# Shaping an antibody Fv against a transposase

Our target is a transposase, or possibly one domain of it: MIAFPAGVKVWIAGGTTDMRRGMNTLALQVQEGLGRDPHAGEIFCFRGRKGDLVKILWHDGVGMSLYLKRLEAGKFIWPVSRSGDAVQISAAQLGYLLEGIDWRNPRWTQRPAKAG

We start from this antibody Fv: VH: QVQLVQSGAEVKKPGASVKVSCKASGYTFTRRAIHWVRQAPGQGLEWMGRIGIGDDNTKYAPRLQDRVTMTRDTSTSTVYMELSSLRSEDTAVYYCARLYVFDENSSSYWGQGTTVTVSS VL: DVVMTQSPLSLPVTLGQPASISCKSSQSQENGDGPTFLNWFQQRPGQSPRRLIYEVSYRDSGVPDRFSGSGSGTDFTLKISRVEAEDVGVYYCMQPGLEQYTFGQGTRLEIK

Predicted starting complex, target first:
């Protein structure tokens, strides 16, 4: 797993995203849907409709990267945002989210059967 | 409901500046980029630039970058576009707009337009 | 710089007949992500523009199904299956981008 700088802002996009979108399309989505600069070093996470797929987009000053992970079973535990707003999490919380566990309380959870 | 309400018409002389306001209501001001698009009489739409969220995250059309400034006041949910060194060619209707490209449930939202007339 | 070229620039159409508007980009707008995010806008006389089509082919909310969009790469088309009097106006294609947005020069649709 690529290490991110301490203190980096991590944003989970509100709602679901068409997971067929690639790097430049998701960068445009950051610009227009989140109003943030996709090249400024922040990390952007997008969820698929089934909840078992994440795409993570970031620019590290040298280039833009897109990371894709699908769980073999179960779903990620996704933050709830009724307003459609992006939710900020920490880099540590992102690490727990990517393992398919409850990133809100990582010591107490087994891998979730349902992300919500 | 989402609304973008612009300031009123302006008449200016060449060499002056104009500052048009665009007040957003009905959604969180800081969530979306706001675009400025102008239309000279009888002409098509010309994209002028965009202002994003946070610390003046902006992009300007290359033709205008030396004369245009866009700013945001979050306390009033208002975006401003300032165009300096006005010329007669800057006579146009100026629109602010939210230009969504990803959400089937979202219409584009355009301000009503602000007519700026530059005449000697 | 990207240039969006529309044809025709003026489109007189008989009521009830189909209309077709071409939009060509000077460069491919997307780098292989699939279809570009080409949009179509309608501006009725005296009104602000409104979006008709997003992502090449999806109709915006409230847009009649007589409007359809298609295309790929650099070539895109807006079709109206049967023109109605309310369709009078100027139609613009638009390509979003990370650095700039670009509108076509517009196609004026008129009833002849």
């Amino acid at each position: 797993m690529i290490a991110f700088p301490a203190g980096v802002k991590v944003w989970i996009a509100g709602g679901t995203t068409d997971m067929r979108r690639g790097m430049n399309t998701l960068a445009l989505q950051v610009q227009e849907g989140l109003g943030r600069d996709p090249h400024a070093g922040e990390i952007f996470c997008f969820r698929g409709r089934k909840g078992d797929l994440v795409k993570i987009l970031w620019h590290d000053g040298v280039g833009m990267s897109l990371y894709l992970k699908r769980l073999e079973a179960g779903k990620f535990i996704w933050p709830v945002s009724r307003s459609g707003d992006a939710v900020q999490i920490s880099a540590a919380q992102l690490g727990y989210l990517l393992e398919g566990i409850d990133w809100r309380n990582p010591r107490w959870t087994q891998r979730p059967a349902k992300a919500g | 409901q989402v609304q973008l309400v612009q300031s009123g018409a302006e008449v200016k002389k060449p060499g002056a500046s104009v500052k048009v306001s665009c007040k957003a209501s009905g959604y969180t001001f800081t969530r979306r980029a706001i675009h400025w698009v102008r239309q000279a009489p009888g002409q098509g739409l010309e994209w002028m630039g965009r202002i994003g969220i946070g610390d003046d995250n902006t992009k300007y059309a290359p033709r205008l970058q030396d004369r245009v400034t866009m700013t945001r006041d979050t306390s009033t949910s208002t975006v401003y576009m300032e165009l300096s060194s006005l010329r007669s060619e800057d006579t146009a209707v100026y629109y602010c707009a939210r230009l969504y490209v990803f959400d089937e449930n979202s219409s584009s939202y355009w301000g009503q337009g602000t007519t700026v007339t530059v005449s000697s | 710089d990207v240039v969006m070229t529309q044809s025709p620039l003026s489109l007189p159409v008989t009521l009830g007949q189909p209309a077709s508007i071409s939009c060509k980009s000077s460069q491919s707008q997307e780098n292989g992500d699939g279809p570009t995010f080409l949009n179509w806008f309608q501006q009725r006389p005296g009104q602000s523009p409104r979006r008709l089509i997003y992502e090449v082919s999806y109709r915006d909310s409230g847009v009649p199904d007589r409007f359809s969009g298609s295309g790929s790469g650099t070539d895109f088309t807006l079709k109206i299956s049967r023109v109605e009097a309310e369709d009078v106006g100027v139609y613009y294609c638009m390509q979003p981008g990370l650095e700039q947005y670009t509108f076509g020069q517009g196609t004026r649709l008129e009833i002849k």

The site we are looking at centers on a target helix running from about Asn24 to Leu34. A loop carrying Arg20 and Arg21 leads into it, another carrying Gly35, Arg36 and Asp37 leads out, and Trp11 and Asp85 lie nearby.

Antibody residues take the prefix H: for the heavy chain or L: for the light, and unprefixed residues belong to the target. Numbering is sequential along each chain. Every structure here is modeled, and every verdict on binding is a prediction computed from that model, not a measurement. Each design mutates the best one so far, which we call the incumbent.

## 1. H:R32N/H:V101Y

We begin at two light contacts: H:Arg32 grazes Glu32 and Gly33, and H:Val101 grazes Leu28. The predicted effect is neutral, so the starting design stays. The asparagine only brushes Gly33, and the tyrosine, for all its size, finds no lasting partner.

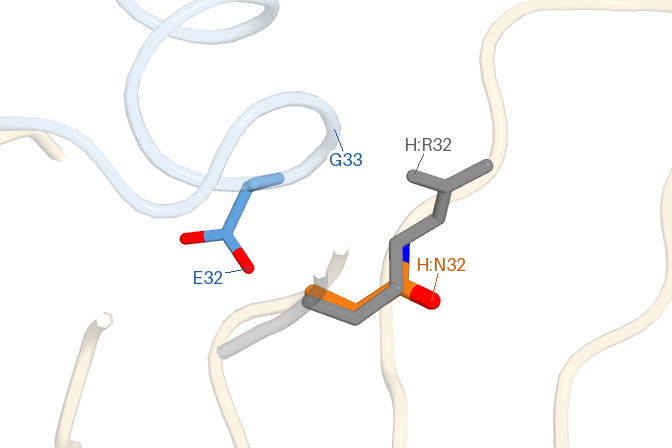
H:R32N near Glu32 and Gly33, with the old side chain gray, the new one orange and target residues blue. In every panel, a dashed line is a polar contact in that particular model; only those that persist from model to model count as bonds in the text.

## 2. H:F102Y/L:P96T

H:Phe102 lies against Arg21, Thr25, Leu28 and Gln29, and L:Pro96 also meets Leu28. This pair is expected to hurt, and we leave it behind. The threonine hydrogen-bonds to Glu32, but neither new residue keeps Leu28, and the antibody shifts, losing heavy-chain hydrogen bonds to Gln31 and Glu32. Added hydroxyls may suit the greasy surface around Leu28 poorly.

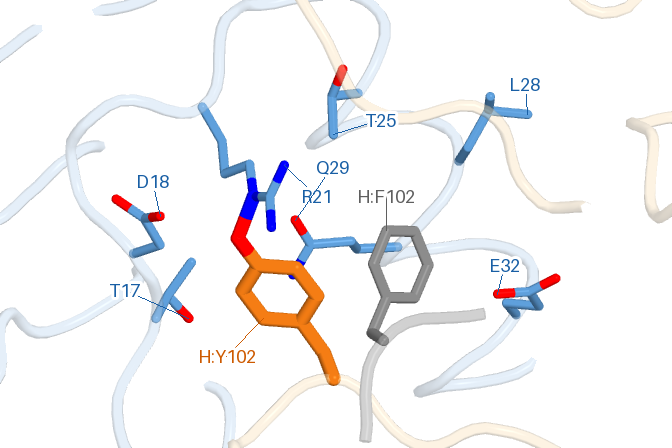
H:F102Y among Arg21, Thr25, Leu28 and Gln29.

## 3. H:H35L/H:R50Y/H:N57T

H:His35 hydrogen-bonds to Glu32, H:Arg50 does the same with Gln31, and H:Asn57 rests on Asp37. By the score, the design is inferior to the incumbent. It cannot be placed reliably on the target, so we have no new contacts to read. Replacing two polar partners of the helix at once is a plausible cause.

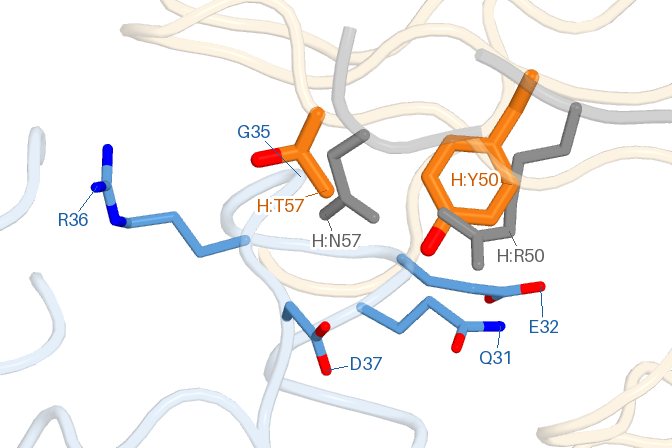
H:R50Y/H:N57T with Gln31, Glu32 and Asp37.

## 4. H:A33K/L:D33L/L:P96A

H:Ala33 sits just within reach of Gln31, Glu32 and Gly35, while L:Asp33 contacts Gly22 and L:Pro96 contacts Leu28. The predicted effect is strongly negative, and the incumbent stands. Again the placement is too uncertain to interpret. Lysine might crowd the end of the helix, but any of the three could be responsible.

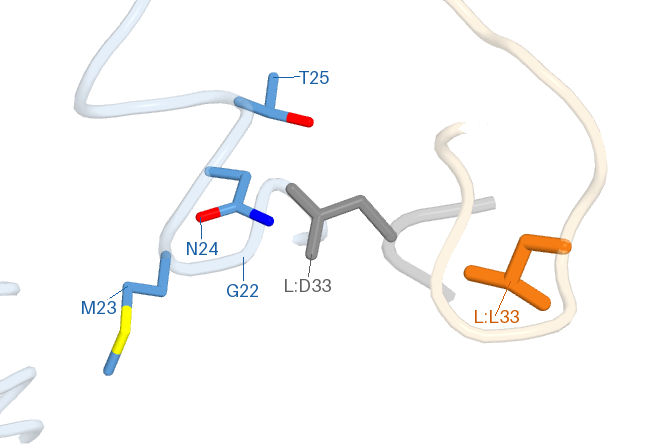
L:D33L near Gly22, Asn24 and Thr25, with the variant laid onto the earlier design's pose.

## 5. H:R32H/H:I53A/H:F102P

H:Arg32 skims Glu32 and Gly33, H:Ile53 pairs backbone to backbone with Gly35, and H:Phe102 spans Arg21 and the helix. The score is essentially unchanged, so nothing is carried forward. Histidine settles against Gly33, and alanine keeps the Gly35 bond, which needs no particular side chain. Proline gives up Thr25 and Leu28 but keeps Gln29, and its backbone bonds to Arg21. Gains and losses may cancel.

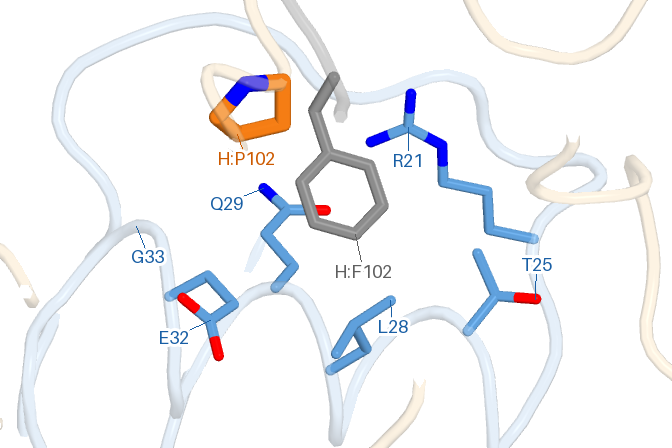
H:F102P beside Arg21, Thr25, Leu28 and Gln29.

## 6. H:R31D/L:N31M

H:Arg31 forms a salt bridge with Asp85 and bonds to the Ser83 backbone, and L:Asn31 leans on Asn24. These mutations are expected neither to help nor to hurt, and the incumbent remains. Aspartate puts a like charge beside Asp85, while methionine reaches both Asn24 and Leu28. The antibody shifts and H:Ile53 finds Trp11, so fresh packing perhaps offsets the lost salt bridge.

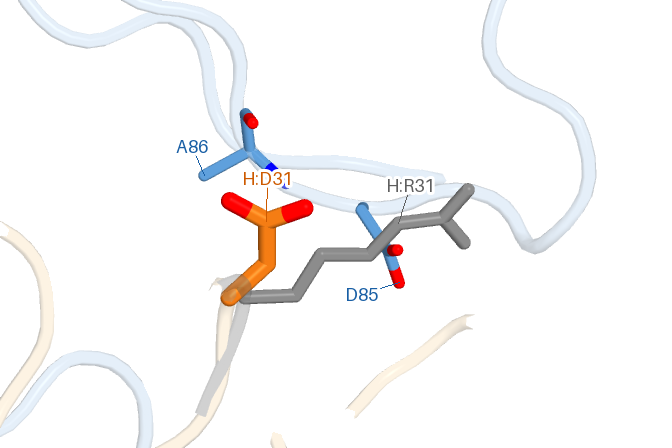
H:R31D near Asp85 and Ala86, with the old binder laid onto the new pose.

## 7. H:V101P/H:E104D/L:P35F

H:Val101 only brushes Leu28, and neither H:Glu104 nor L:Pro35 has a consistent partner. This design is far superior by the score and becomes the incumbent.

The new proline fits against Leu28 and Glu32, and the phenylalanine lies on Arg20 and Arg21, whose long side chains and flat ends suit an aromatic ring. H:Asp104 stays unengaged. Elsewhere, H:Ala33 and L:Asp33 gain hydrogen bonds to the target backbone. Filling two underused positions probably explains the gain, though we cannot divide the credit.

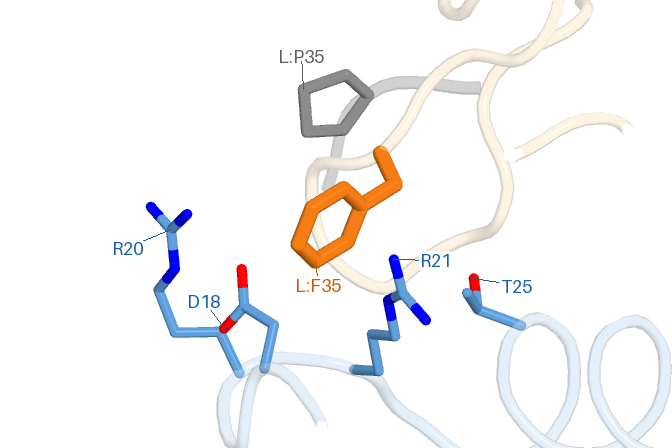
L:P35F with Asp18, Arg20, Arg21 and Thr25.

## 8. H:R32H/L:N31M

In the new incumbent, H:Arg32 rests on Gly33, while L:Asn31 touches Asn24 and hydrogen-bonds to Thr25. The predicted effect is positive, and both mutations are kept. Histidine bonds to the backbone of Glu32, and methionine lies against Asn24 and bonds to it through its own backbone. We saw each mutation in a neutral design earlier, which suggests that their value depends on the surrounding residues.

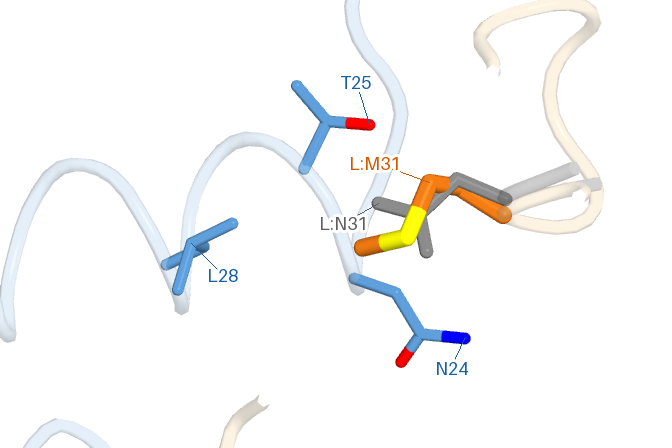
L:N31M beside Asn24, Thr25 and Leu28.

## 9. H:G52L/H:I53A

At this point H:Gly52 and H:Ile53 make only glancing contact with Gly35. The pair is expected to help, and it joins the incumbent. Leucine spreads across Gln31, Gly35, Arg36 and Asp37, while alanine remains marginal. H:Arg31 picks up Trp11 and Leu34, although some helix contacts are lost. Leucine seems to fill space that glycine left empty, but it is not tested alone.

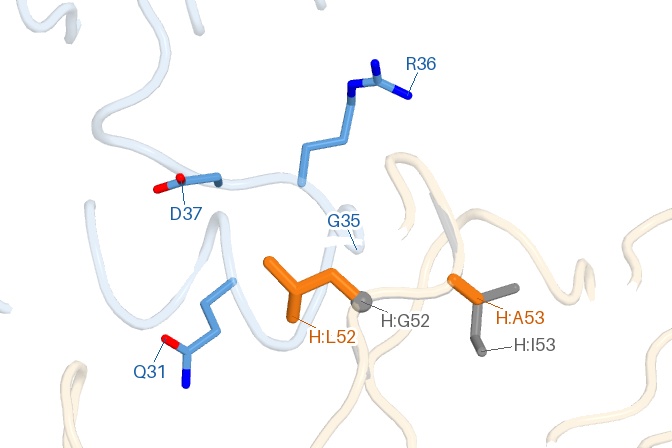
H:G52L/H:I53A with Gln31, Gly35, Arg36 and Asp37.

## 10. H:A33N/H:N57Y

H:Ala33 now sits against Glu32, and H:Asn57 against Asp37. The result is inferior by the score, so we keep neither mutation. The new asparagine hydrogen-bonds to Glu32 and the tyrosine retains Asp37, yet H:Arg31 and H:His32 lose bonds to the target backbone. A larger residue at heavy position 33 may buy its own bond at its neighbors' expense.

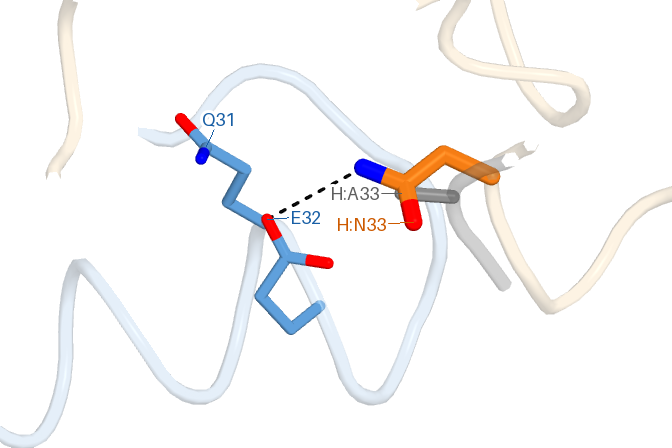
H:A33N beside Gln31 and Glu32.

## 11. L:M31Q/L:F35Y

L:Met31 holds Asn24, and L:Phe35 covers Arg20 and Arg21. The predicted effect is negligible, leaving the incumbent in place. Glutamine bonds to Asn24, while tyrosine keeps both arginines, reaches Thr25 and adds hydrogen bonds to Asp18 and Arg21. The richer contacts do not explain the tie, though polar groups generally pay for new bonds by giving up water.

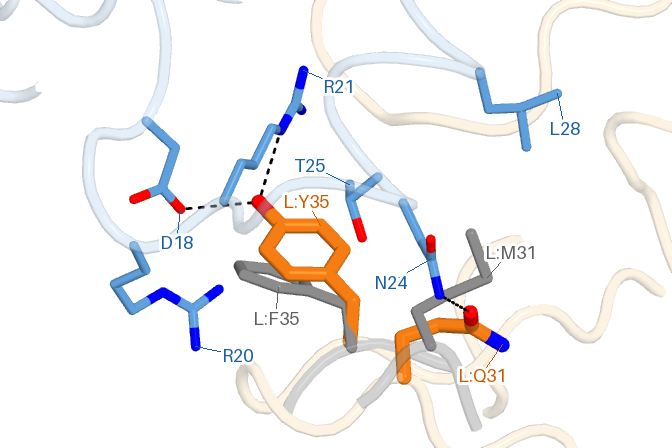
L:M31Q/L:F35Y with Asp18, Arg20, Arg21, Asn24 and Thr25.

## 12. H:L52R/H:F102Y

H:Leu52 covers Gln31 and the loop from Gly35 to Asp37, and H:Phe102 still spans Arg21, Thr25, Leu28 and Gln29. These mutations are expected to hurt badly and are dropped. Arginine gains a salt bridge with Asp37 but loses Gln31, and tyrosine retains only Gln29. As in design 2, this tyrosine comes with reduced helix packing, which one salt bridge apparently cannot repay.

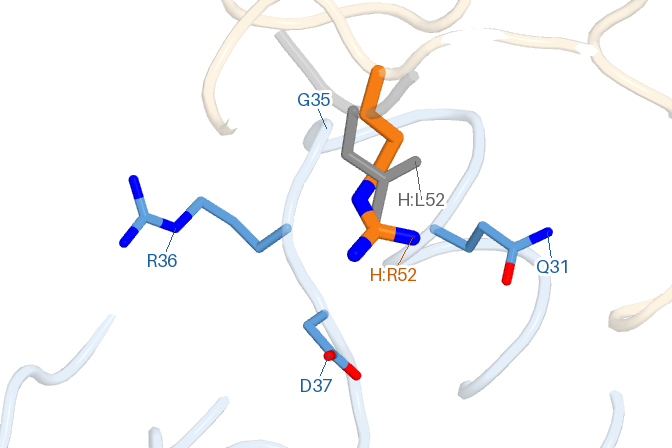
H:L52R near Gln31, Gly35, Arg36 and Asp37.

## 13. L:D33H/L:Y101L

L:Asp33 hydrogen-bonds to Thr25 and the Gly22 backbone, and L:Tyr101 to Glu32. Here the predicted effect is negative, and the incumbent holds. Neither replacement stays in contact with the target, and L:Met31 lets go of Asn24. The likely cost is the loss of polar anchors at both ends of the helix.

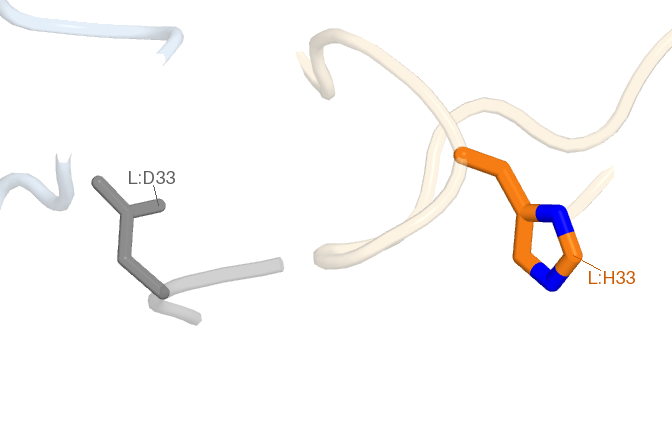
L:D33H, with the old binder laid onto the new pose and no target residue close enough to draw.

## 14. H:A33K/H:P101K

H:Ala33 and H:Pro101 both press against Glu32, and the proline also meets Leu28. By the score this design is far inferior, and we set it aside. Although Glu32 is acidic, neither lysine forms a salt bridge with it. H:Lys33 reaches Gly35 and the Gln31 backbone, H:Lys101 merely skims the helix end, and the antibody shifts. There is probably too little room here for long, charged side chains.

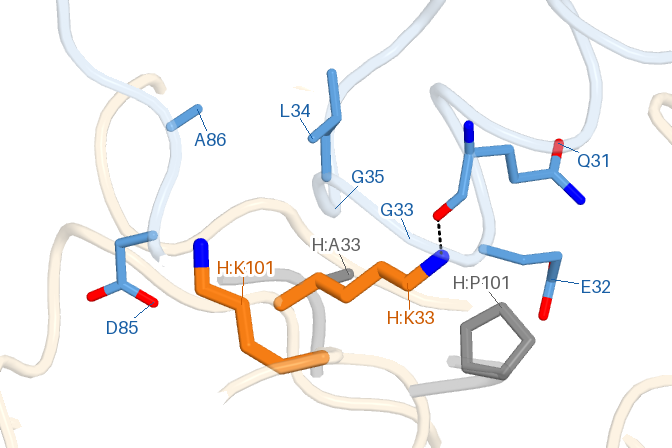
H:A33K/H:P101K near Gln31, Glu32 and Gly35, with the old binder laid onto the new pose.

## 15. H:G54L/H:D55E

The H:Gly54 backbone bonds to Gly35 and Arg36, while H:Asp55 lies on Arg36 and bonds to the backbones of Gly35 and Asp37. The change is expected to hurt and is not kept. Glutamate gains a salt bridge with Arg36, but those hydrogen bonds disappear and leucine hardly reaches the target. Glycine may permit a close-fitting turn that leucine cannot adopt.

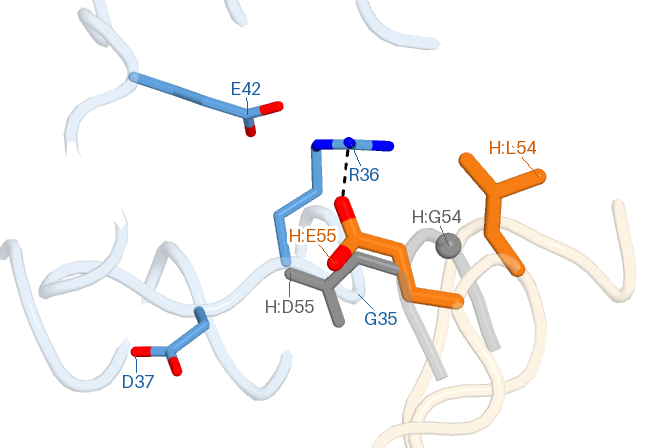
H:G54L/H:D55E with Gly35, Arg36, Asp37 and Glu42.

## The final design and what the target favors

Design 9 is the best overall, far superior to the start by the score and with a confidently modeled interface. It carries H:R32H/H:G52L/H:I53A/H:V101P/H:E104D/L:N31M/L:P35F.

Here is its sequence: VH: QVQLVQSGAEVKKPGASVKVSCKASGYTFTRHAIHWVRQAPGQGLEWMGRILAGDDNTKYAPRLQDRVTMTRDTSTSTVYMELSSLRSEDTAVYYCARLYPFDDNSSSYWGQGTTVTVSS VL: DVVMTQSPLSLPVTLGQPASISCKSSQSQEMGDGFTFLNWFQQRPGQSPRRLIYEVSYRDSGVPDRFSGSGSGTDFTLKISRVEAEDVGVYYCMQPGLEQYTFGQGTRLEIK

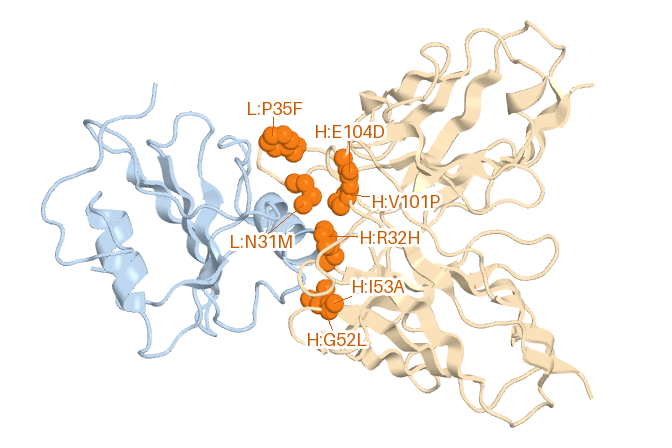
The final complex, with the target pale blue, the binder pale orange and side chains that differ from the start as orange spheres.

So what does this target want? Since the mutations always come in groups, our position-by-position reading is an inference. The predictions favor a nonpolar center around Leu28, built from H:Pro101, H:Phe102, L:Pro96 and L:Leu98. On one flank they favor an aromatic ring, phenylalanine or tyrosine, at light position 35 over Arg20 and Arg21. On the other they favor leucine at heavy position 52, against Gln31 and the following loop.

Around that packing, the favored model keeps a rim of hydrogen bonds. H:His32, H:His35 and L:Tyr101 engage Glu32, H:Arg50 engages Gln31, the L:Met31 backbone meets Asn24, and L:Asp33 holds Gly22 and Thr25. Small residues appear to suit the closest approaches, with H:Ala33 on the helix and H:Gly54 and H:Asp55 along the loop.

The predictions disfavor designs with lysine at heavy positions 33 or 101, tyrosine at heavy 102, added bulk at heavy 33 or 54, or several polar anchors replaced together. They also give little reason to chase a new salt bridge or hydrogen bond when it costs close packing or existing bonds to the target backbone.